# A nanobody against a polyketide cyclase

The target was a polyketide cyclase from the Terrabacteria group, possibly a single domain of it.

Target sequence: METTIEYAVHTGDRRTAMELAGAALRSDGHRVDALPGSIVAEAGSRLLTVLLGALVHPGREYRRYELVVSTAGGRSTLTLRHADHGPAVAGGTIGAARRQEHWRRVTGSVERSLRSAGLLVGRVER

Starting nanobody, numbered sequentially like the target: QVQLQESGGGLVQPGGSLTLSCAASGYGLITYADGWFRQAPGKENEGVAAIIVSDGSTTYADSVKGRFTISRDNAKDTVYLRMNSLKPEDTAIYYCASERYYSSSPDRNLYWGQGTQVTVSS

In silico complex, binder last:
């Protein structure tokens, strides 16, 4: 199971936090779609990733994430997770390392955006 | 929504040539890339070649570089694989695949054909 990360913000900031996170994901090269209460971010190519496996260029490696906001107790949590559909891309150890590097980059971009705007009140990786 | 049909397979002697085609039907999606895969009996599915529609760039498996050429006729929504200098190792079922999307969505989906047999034997 792949990790998730939770970004805590004050509930009054939740819409701004989602907008900033979406902009960060878009700026990081993702195709971004905003849905009610969530954001989907996608990059790369399914075909090239399946075809090339361990040899796929990192910029063309397929990846998809979902960011979902939920609210409890006066706090809102933005939860980022992998949201792959269809065949999982393997590449053995090399593919796993690339998937982890993409994850670090994405989670860091969202975190930096929220932190620089003064909205981030907590962060948990699970 | 999209159906892919391969054709052009058959029996050929080593050193021979074949051209495979893959025609798409059931339009409604934009093609990002087309590719060819193959599966020999008892072996894993293997990527052979891909072409990206927007710039025409191509990618080949090392085992087929210099012998196989992928190309696309955008008007016919058809992808081709020209196979030269065929070897017994090229014997497999060949599948086309197409990555397609609606312009209004980030979602891309991969569609597969039914396969066409290529047999290379002396």
């Amino acid at each position: 199971m792949e990790t998730t990360i939770e970004y805590a913000v004050h509930t009054g900031d939740r819409r701004t936090a989602m907008e900033l996170a979406g902009a960060a994901l878009r700026s990081d090269g993702h195709r971004v779609d905003a849905l009610p209460g969530s954001i989907v971010a996608e990059a790369g190519s399914r075909l090239l990733t399946v075809l090339l496996g361990a040899l796929v260029h990192p910029g063309r490696e397929y990846r998809r994430y979902e960011l979902v906001v939920s609210t409890a107790g006066g706090r809102s949590t933005l939860t980022l997770r992998h949201a792959d559909h269809g065949p999982a891309v393997a590449g053995g150890t090399i593919g796993a390392a690339r998937r982890q590097e993409h994850w670090r980059r994405v989670t860091g971009s969202v975190e930096r955006s929220l932190r620089s705007a003064g909205l981030l009140v907590g962060r948990v990786e699970r | 929504q999209v159906q892919l049909q391969e054709s052009g397979g058959g029996l050929v002697q080593p050193g021979g040539s074949l051209t495979l085609s893959c025609a798409a039907s059931g339009y409604g999606l934009i093609t990002y890339a087309d590719g060819w895969f193959r599966q020999a009996p008892g072996k894993e599915n293997e990527g052979v070649a891909a072409i990206i529609v927007s710039d025409g760039s191509t990618t080949y498996a090392d085992s087929v570089k210099g012998r196989f050429t992928i190309s696309r006729d955008n008007a016919k929504d058809t992808v081709y694989l020209r196979m030269n200098s065929l070897k017994p190792e090229d014997t497999a079922i060949y599948y086309c695949a197409s990555e397609r999307y609606y312009s209004s969505s980030p979602d891309r989906n991969l569609y597969w054909g039914q396969g066409t047999q290529v047999t290379v034997s002396s």

Every structure here, and every verdict on whether binding rose, fell or held, came from computation rather than measurement.

## 1. p.Arg108Leu

The first mutant, p.Arg108Leu in CDR3, was predicted to be severely damaging. The binder's Arg108 had rested against target Arg31, despite their like charges, and its backbone had hydrogen-bonded to target Arg46. Leucine removed the charge conflict, yet the complex could no longer be modelled reliably. Perhaps arginine's reach mattered more than the repulsion, and the starting nanobody remained the working design.

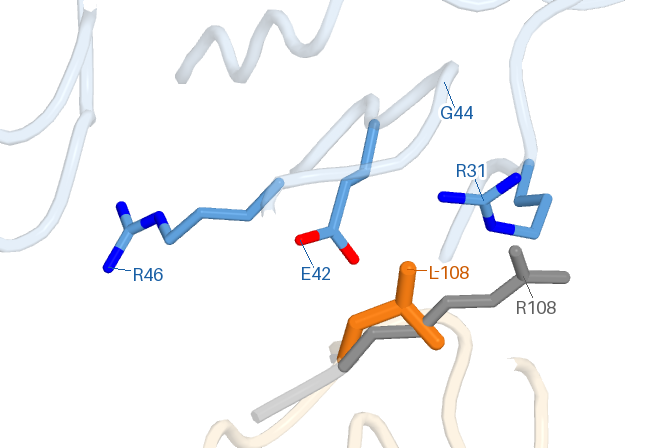
The p.Arg108Leu site near target Arg31, Glu42 and Arg46, with the old side chain gray, the new one orange and target residues blue. Here and below, any dashes link polar atoms that lie close in one sampled model; only those that persist from model to model count as bonds in the text.

## 2. p.Pro106Asp/p.Leu110Phe

For the CDR3 pair p.Pro106Asp/p.Leu110Phe, the prediction was heavy damage. Pro106 had lain against target Arg31 and Asp33, and Leu110 against target Leu47, but the mutant had no dependable placement. Aspartate may have been repelled by Asp33, or phenylalanine may have crowded Leu47. We could not separate the two effects.

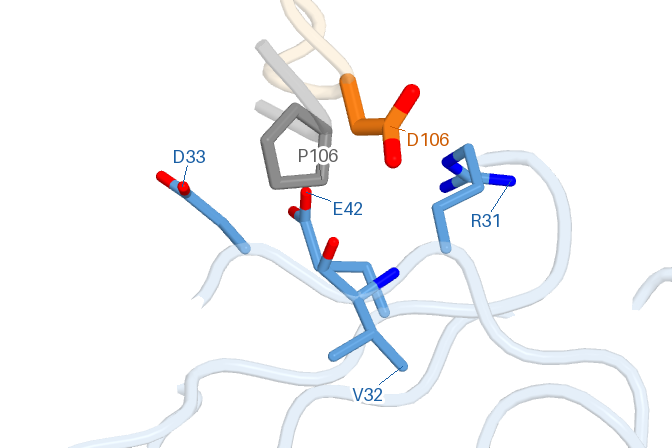
The p.Pro106Asp replacement beside target Arg31, Val32 and Asp33.

## 3. p.Thr31Val/p.Pro106Ala

The combination p.Thr31Val/p.Pro106Ala was predicted to be tolerated, with essentially no change. Binder position 31, in CDR1, made no lasting contact either way. Ala106 kept proline's neighbors, added target Val32, and formed backbone hydrogen bonds to target Arg31 and Asp33. Unlike proline, alanine has a backbone NH to donate.

Why no gain? The binder's Asp107 now sat near target Asp33, and that repulsion may have cancelled the benefit. Neither replacement was kept.

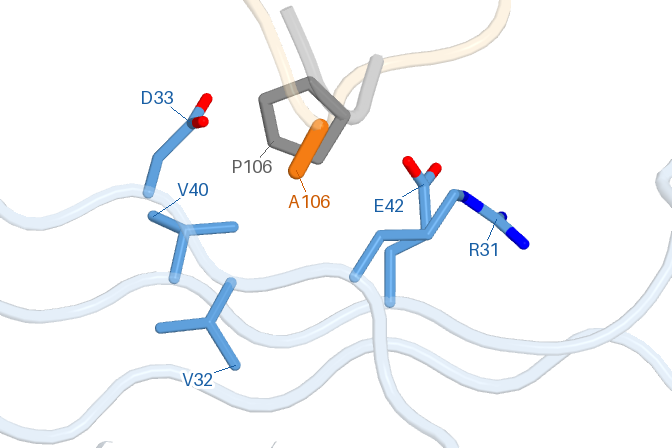
The p.Pro106Ala replacement with target Arg31, Val32 and Asp33.

## 4. p.Asp34Leu

In CDR1, p.Asp34Leu was predicted to be damaging. Asp34 had only grazed target Leu47, so a leucine might have seemed a natural partner, but the mutant found no convincing position on the target. So faint a contact did not explain the loss.

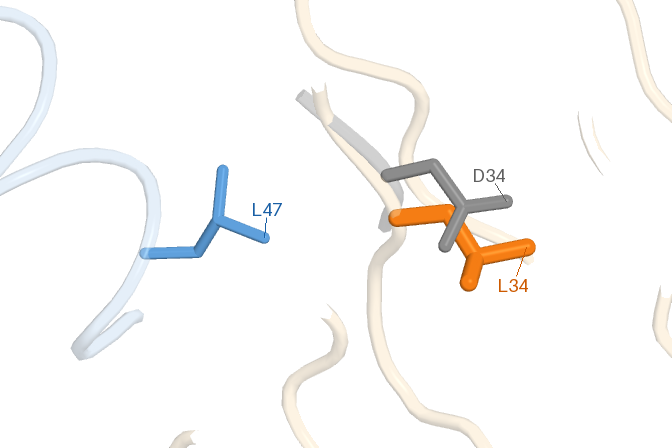
The p.Asp34Leu replacement near target Leu47.

## 5. p.Glu99Ser

Shortening a CDR3 side chain with p.Glu99Ser was also predicted to be damaging. Glu99 had pressed against target Ser45, Arg46 and Leu47, hydrogen-bonding to Ser45 and to the backbone of the other two. These residues lead into a helix, where exposed NH groups suit a carboxylate. Serine, short and neutral, probably could not fill that role, and its binding arrangement was uncertain.

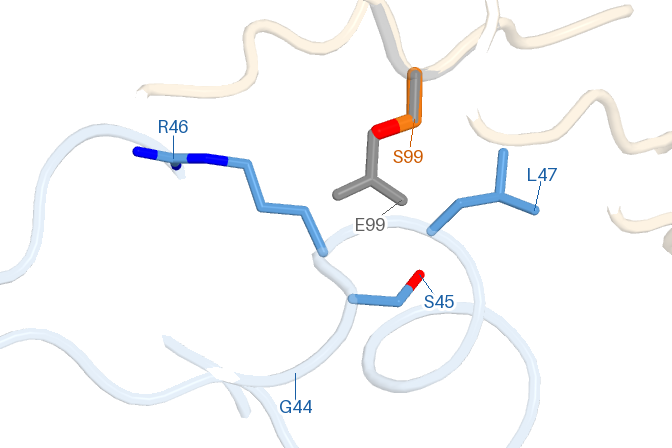
The p.Glu99Ser mutant laid onto the earlier design's pose, with target Ser45, Arg46 and Leu47.

## 6. p.Ser98Arg

Next door, p.Ser98Arg was predicted to do severe damage. Ser98 had just brushed target Leu47, and with arginine no trustworthy complex emerged. A long, charged side chain plausibly fitted poorly beside that hydrophobic residue.

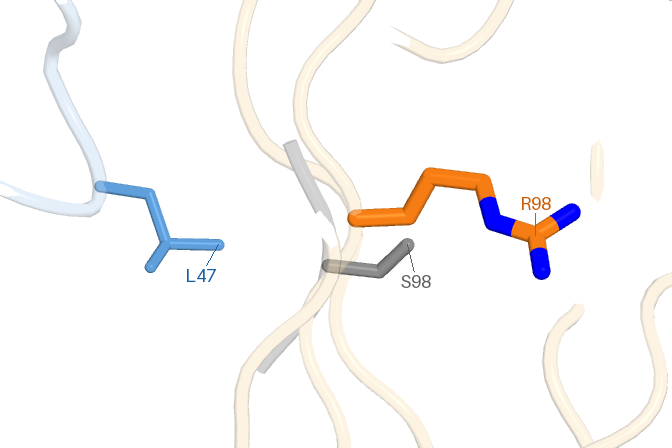
The p.Ser98Arg replacement near target Leu47.

## 7. p.Pro106Ala/p.Asp107Ser

The CDR3 mutant p.Pro106Ala/p.Asp107Ser was predicted to be advantageous, and it became the working design. Ala106 again made backbone hydrogen bonds to target Arg31 and Asp33 and contacted Val32. Asp107 had formed a salt bridge with target Arg64 and a backbone hydrogen bond to target Glu42, whose negative charge lay close to its own. Ser107 traded these for a hydrogen bond to Arg64, while the binder's Ser105 gained one to Asp33.

Compare mutant 3, where Ala106 came with the aspartate still present. A neutral residue at 107 probably let the loop settle beside two acidic target residues, although neither replacement was tested alone.

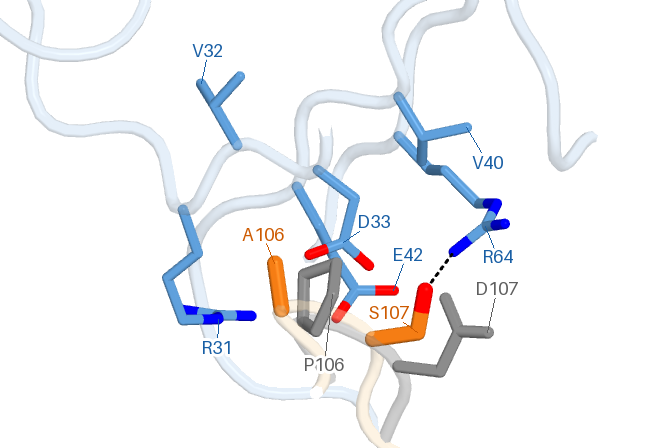
The p.Pro106Ala/p.Asp107Ser pair with target Arg31, Val32, Asp33, Glu42 and Arg64.

## 8. p.Gly28Pro

The CDR1 replacement p.Gly28Pro was predicted to be tolerated. Neither residue held a persistent contact with the target, so restricting the backbone here apparently mattered little. The working design kept its glycine.

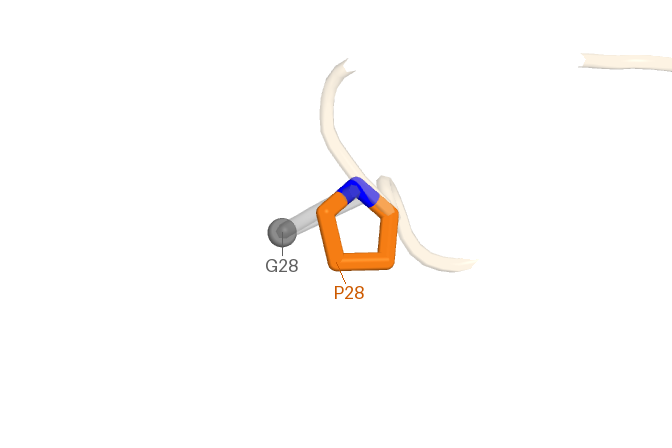
The p.Gly28Pro site, with the old binder laid onto the new pose and no target residue close enough to draw.

## 9. p.Ala33Met/p.Ala106Pro

Together, p.Ala33Met/p.Ala106Pro were predicted to be strongly damaging. In CDR1, the binder's Ala33 had scarcely reached target Leu47, whereas methionine packed against both Leu47 and Leu48. Restoring proline at 106 cost the backbone hydrogen bond to target Asp33 and the contact with target Val32. Ser107 also lost its bond to target Arg64.

The extra hydrophobic contact therefore came with a less well-attached CDR3, but either replacement could have contributed to the decline.

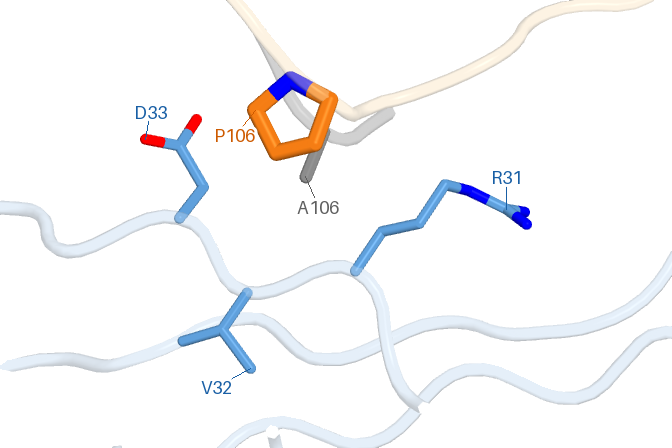
The p.Ala106Pro replacement beside target Arg31, Val32 and Asp33.

## 10. p.Ser105Thr/p.Ser107Met

With p.Ser105Thr/p.Ser107Met, the prediction was a tolerated change, and the pair was not adopted. Threonine preserved the hydrogen bond from 105 to target Asp33. Methionine gave up the bond to target Arg64 and spread across target Arg31, Val32, Asp33, Val40 and Glu42, while Ala106 lost touch with Val32. Packing may have offset the missing bond, suggesting that 107 could accept quite different uncharged side chains.

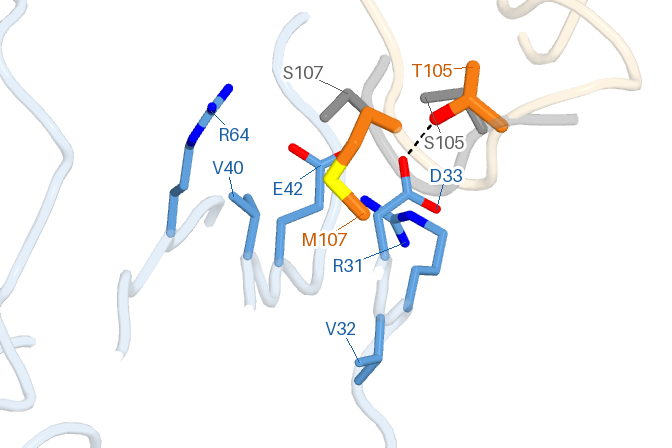
The p.Ser105Thr/p.Ser107Met pair with target Arg31, Val32, Asp33, Val40, Glu42 and Arg64.

## 11. p.Ala106Gly

Removing a single methyl group, p.Ala106Gly, was predicted to be damaging. Glycine retained the backbone hydrogen bonds to target Arg31 and Asp33 but lost the packing against those residues and Val32. The bonds alone seemed insufficient, and glycine's flexibility may have added a cost.

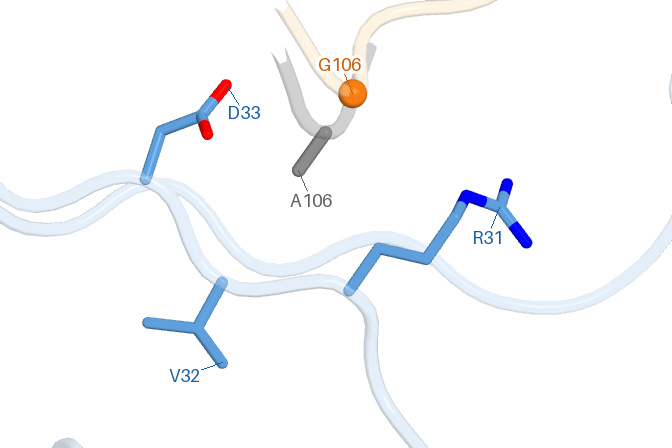
The p.Ala106Gly replacement with target Arg31, Val32 and Asp33.

## 12. p.Ala33Trp/p.Ala50Tyr

Severe damage was predicted for p.Ala33Trp/p.Ala50Tyr. The binder's Ala33 had lightly touched target Leu47, and Ala50 in CDR2 had skimmed target Leu47, Leu48 and Leu51. With both aromatic rings installed, the binder could not be placed with confidence. One or both probably took up space the target helix needed, so light contact need not have meant an empty pocket.

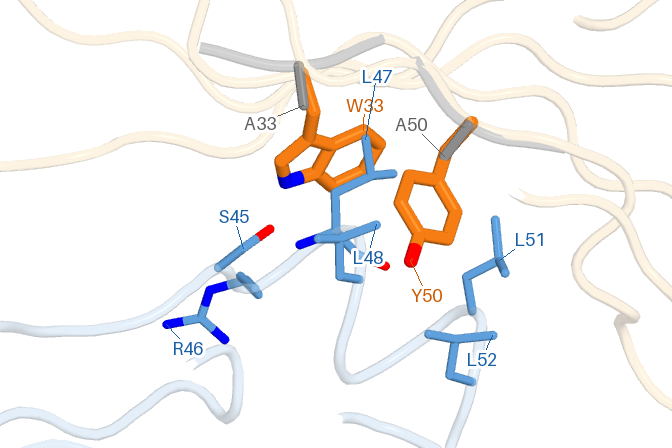
The p.Ala33Trp/p.Ala50Tyr mutant laid onto the earlier design's pose, with target Leu47, Leu48, Leu51 and Leu52.

## 13. p.Arg108Asn

Back in CDR3, p.Arg108Asn was predicted to be damaging. Asparagine kept the backbone hydrogen bond that the working design made to target Glu42 and added one to target Arg46, but shed both the repulsion and the packing with target Arg31. Elsewhere, binder Asp55 gained a salt bridge to target Arg60, while hydrogen bonds from binder Tyr32 to Arg60 and from Ser105 to target Asp33 disappeared.

As with leucine, removing the charge did not help. Arginine's long side chain may have helped position the loop.

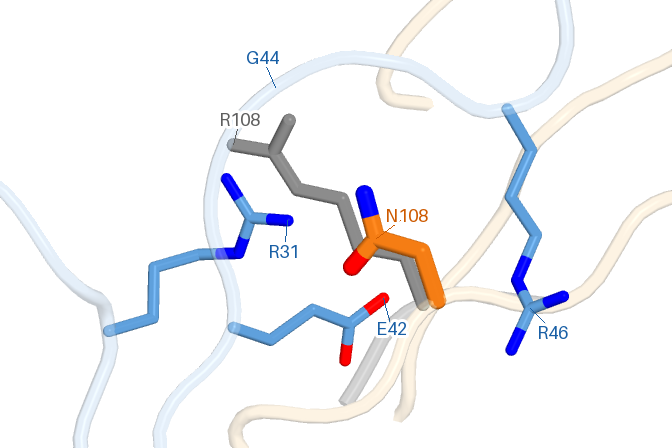
The p.Arg108Asn replacement near target Arg31, Glu42 and Arg46.

## 14. p.Asn109Tyr

The adjacent replacement, p.Asn109Tyr, was predicted to be advantageous and entered the working design. Asparagine had made no consistent contact, and tyrosine only glanced off target Arg46. Aromatic rings can pair well with arginine, but this slight contact hardly accounted for the gain.

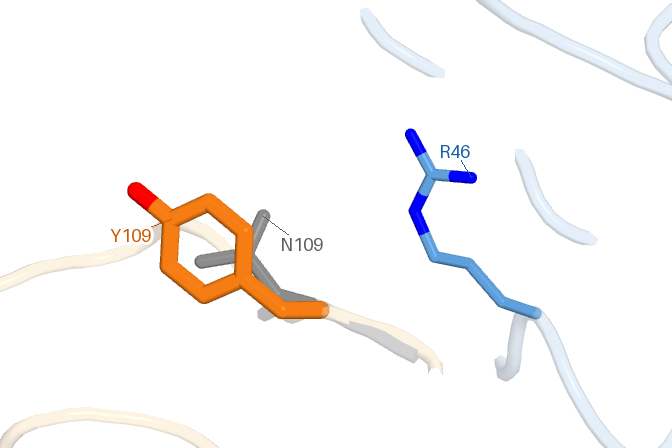
The p.Asn109Tyr replacement near target Arg46.

## 15. p.Glu99Ser/p.Ala106Tyr

The mutant p.Glu99Ser/p.Ala106Tyr was predicted to be severely damaging. Glu99 had gripped target Ser45 through Leu47, and Ala106 had fitted against target Arg31 through Asp33. With both replaced, no reliable complex was obtained. Ser99 had already been unfavorable alone, and tyrosine may also have been too bulky at 106.

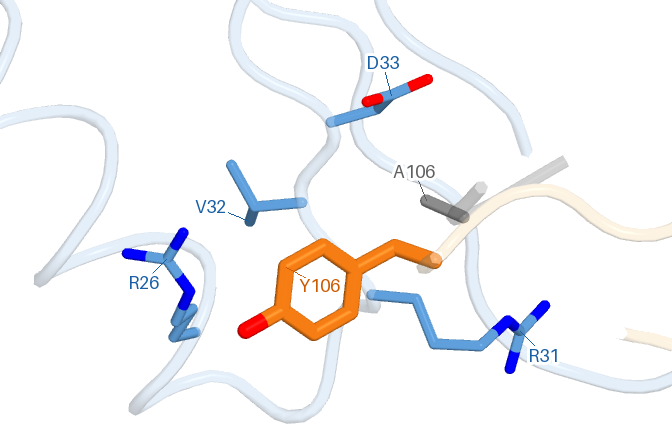
The p.Ala106Tyr replacement with target Arg26, Arg31, Val32 and Asp33.

## What the target favored

The best design carried p.Pro106Ala/p.Asp107Ser/p.Asn109Tyr. Its predicted binding was far better than the starting nanobody's, with moderate confidence in the modelled interface.

Final sequence: QVQLQESGGGLVQPGGSLTLSCAASGYGLITYADGWFRQAPGKENEGVAAIIVSDGSTTYADSVKGRFTISRDNAKDTVYLRMNSLKPEDTAIYYCASERYYSSSASRYLYWGQGTQVTVSS

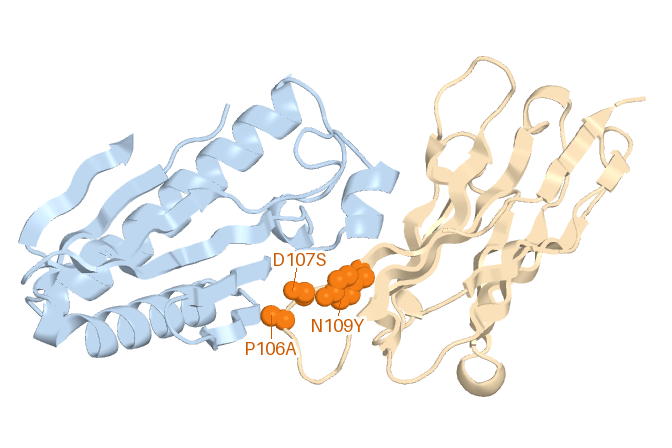
The final complex, with the target pale blue, the binder pale orange and side chains that differ from the start as orange spheres.

Along the target's helix, the predictions favored a carboxylate at binder position 99, bonded to Ser45 and the backbone of Arg46 and Leu47. Hydrophobic packing surrounded it: binder Phe37 on target Val50 and Leu51, Ile52 on Leu48, Thr59 on Leu52, and Leu110 on Arg46 and Leu47. Binder Tyr32 touched target Ser45 and bonded to Arg60. Of these binder positions, only 99 was tested alone.

Against the target's strands, the predictions favored a hydroxyl at binder 105 for target Asp33, alanine at 106 for both backbone bonding and packing, and an uncharged serine or methionine at 107. They also favored keeping Arg108, despite nearby target Arg31, and placing tyrosine at 109.

The predictions argued against shortening Glu99 or Arg108, stripping 106 to glycine, and putting acidic residues near target Asp33 and Glu42. They also discouraged bulkier side chains at binder 33, 34, 50 and 98, all close to target Leu47, although 33 and 50 were changed only in combinations.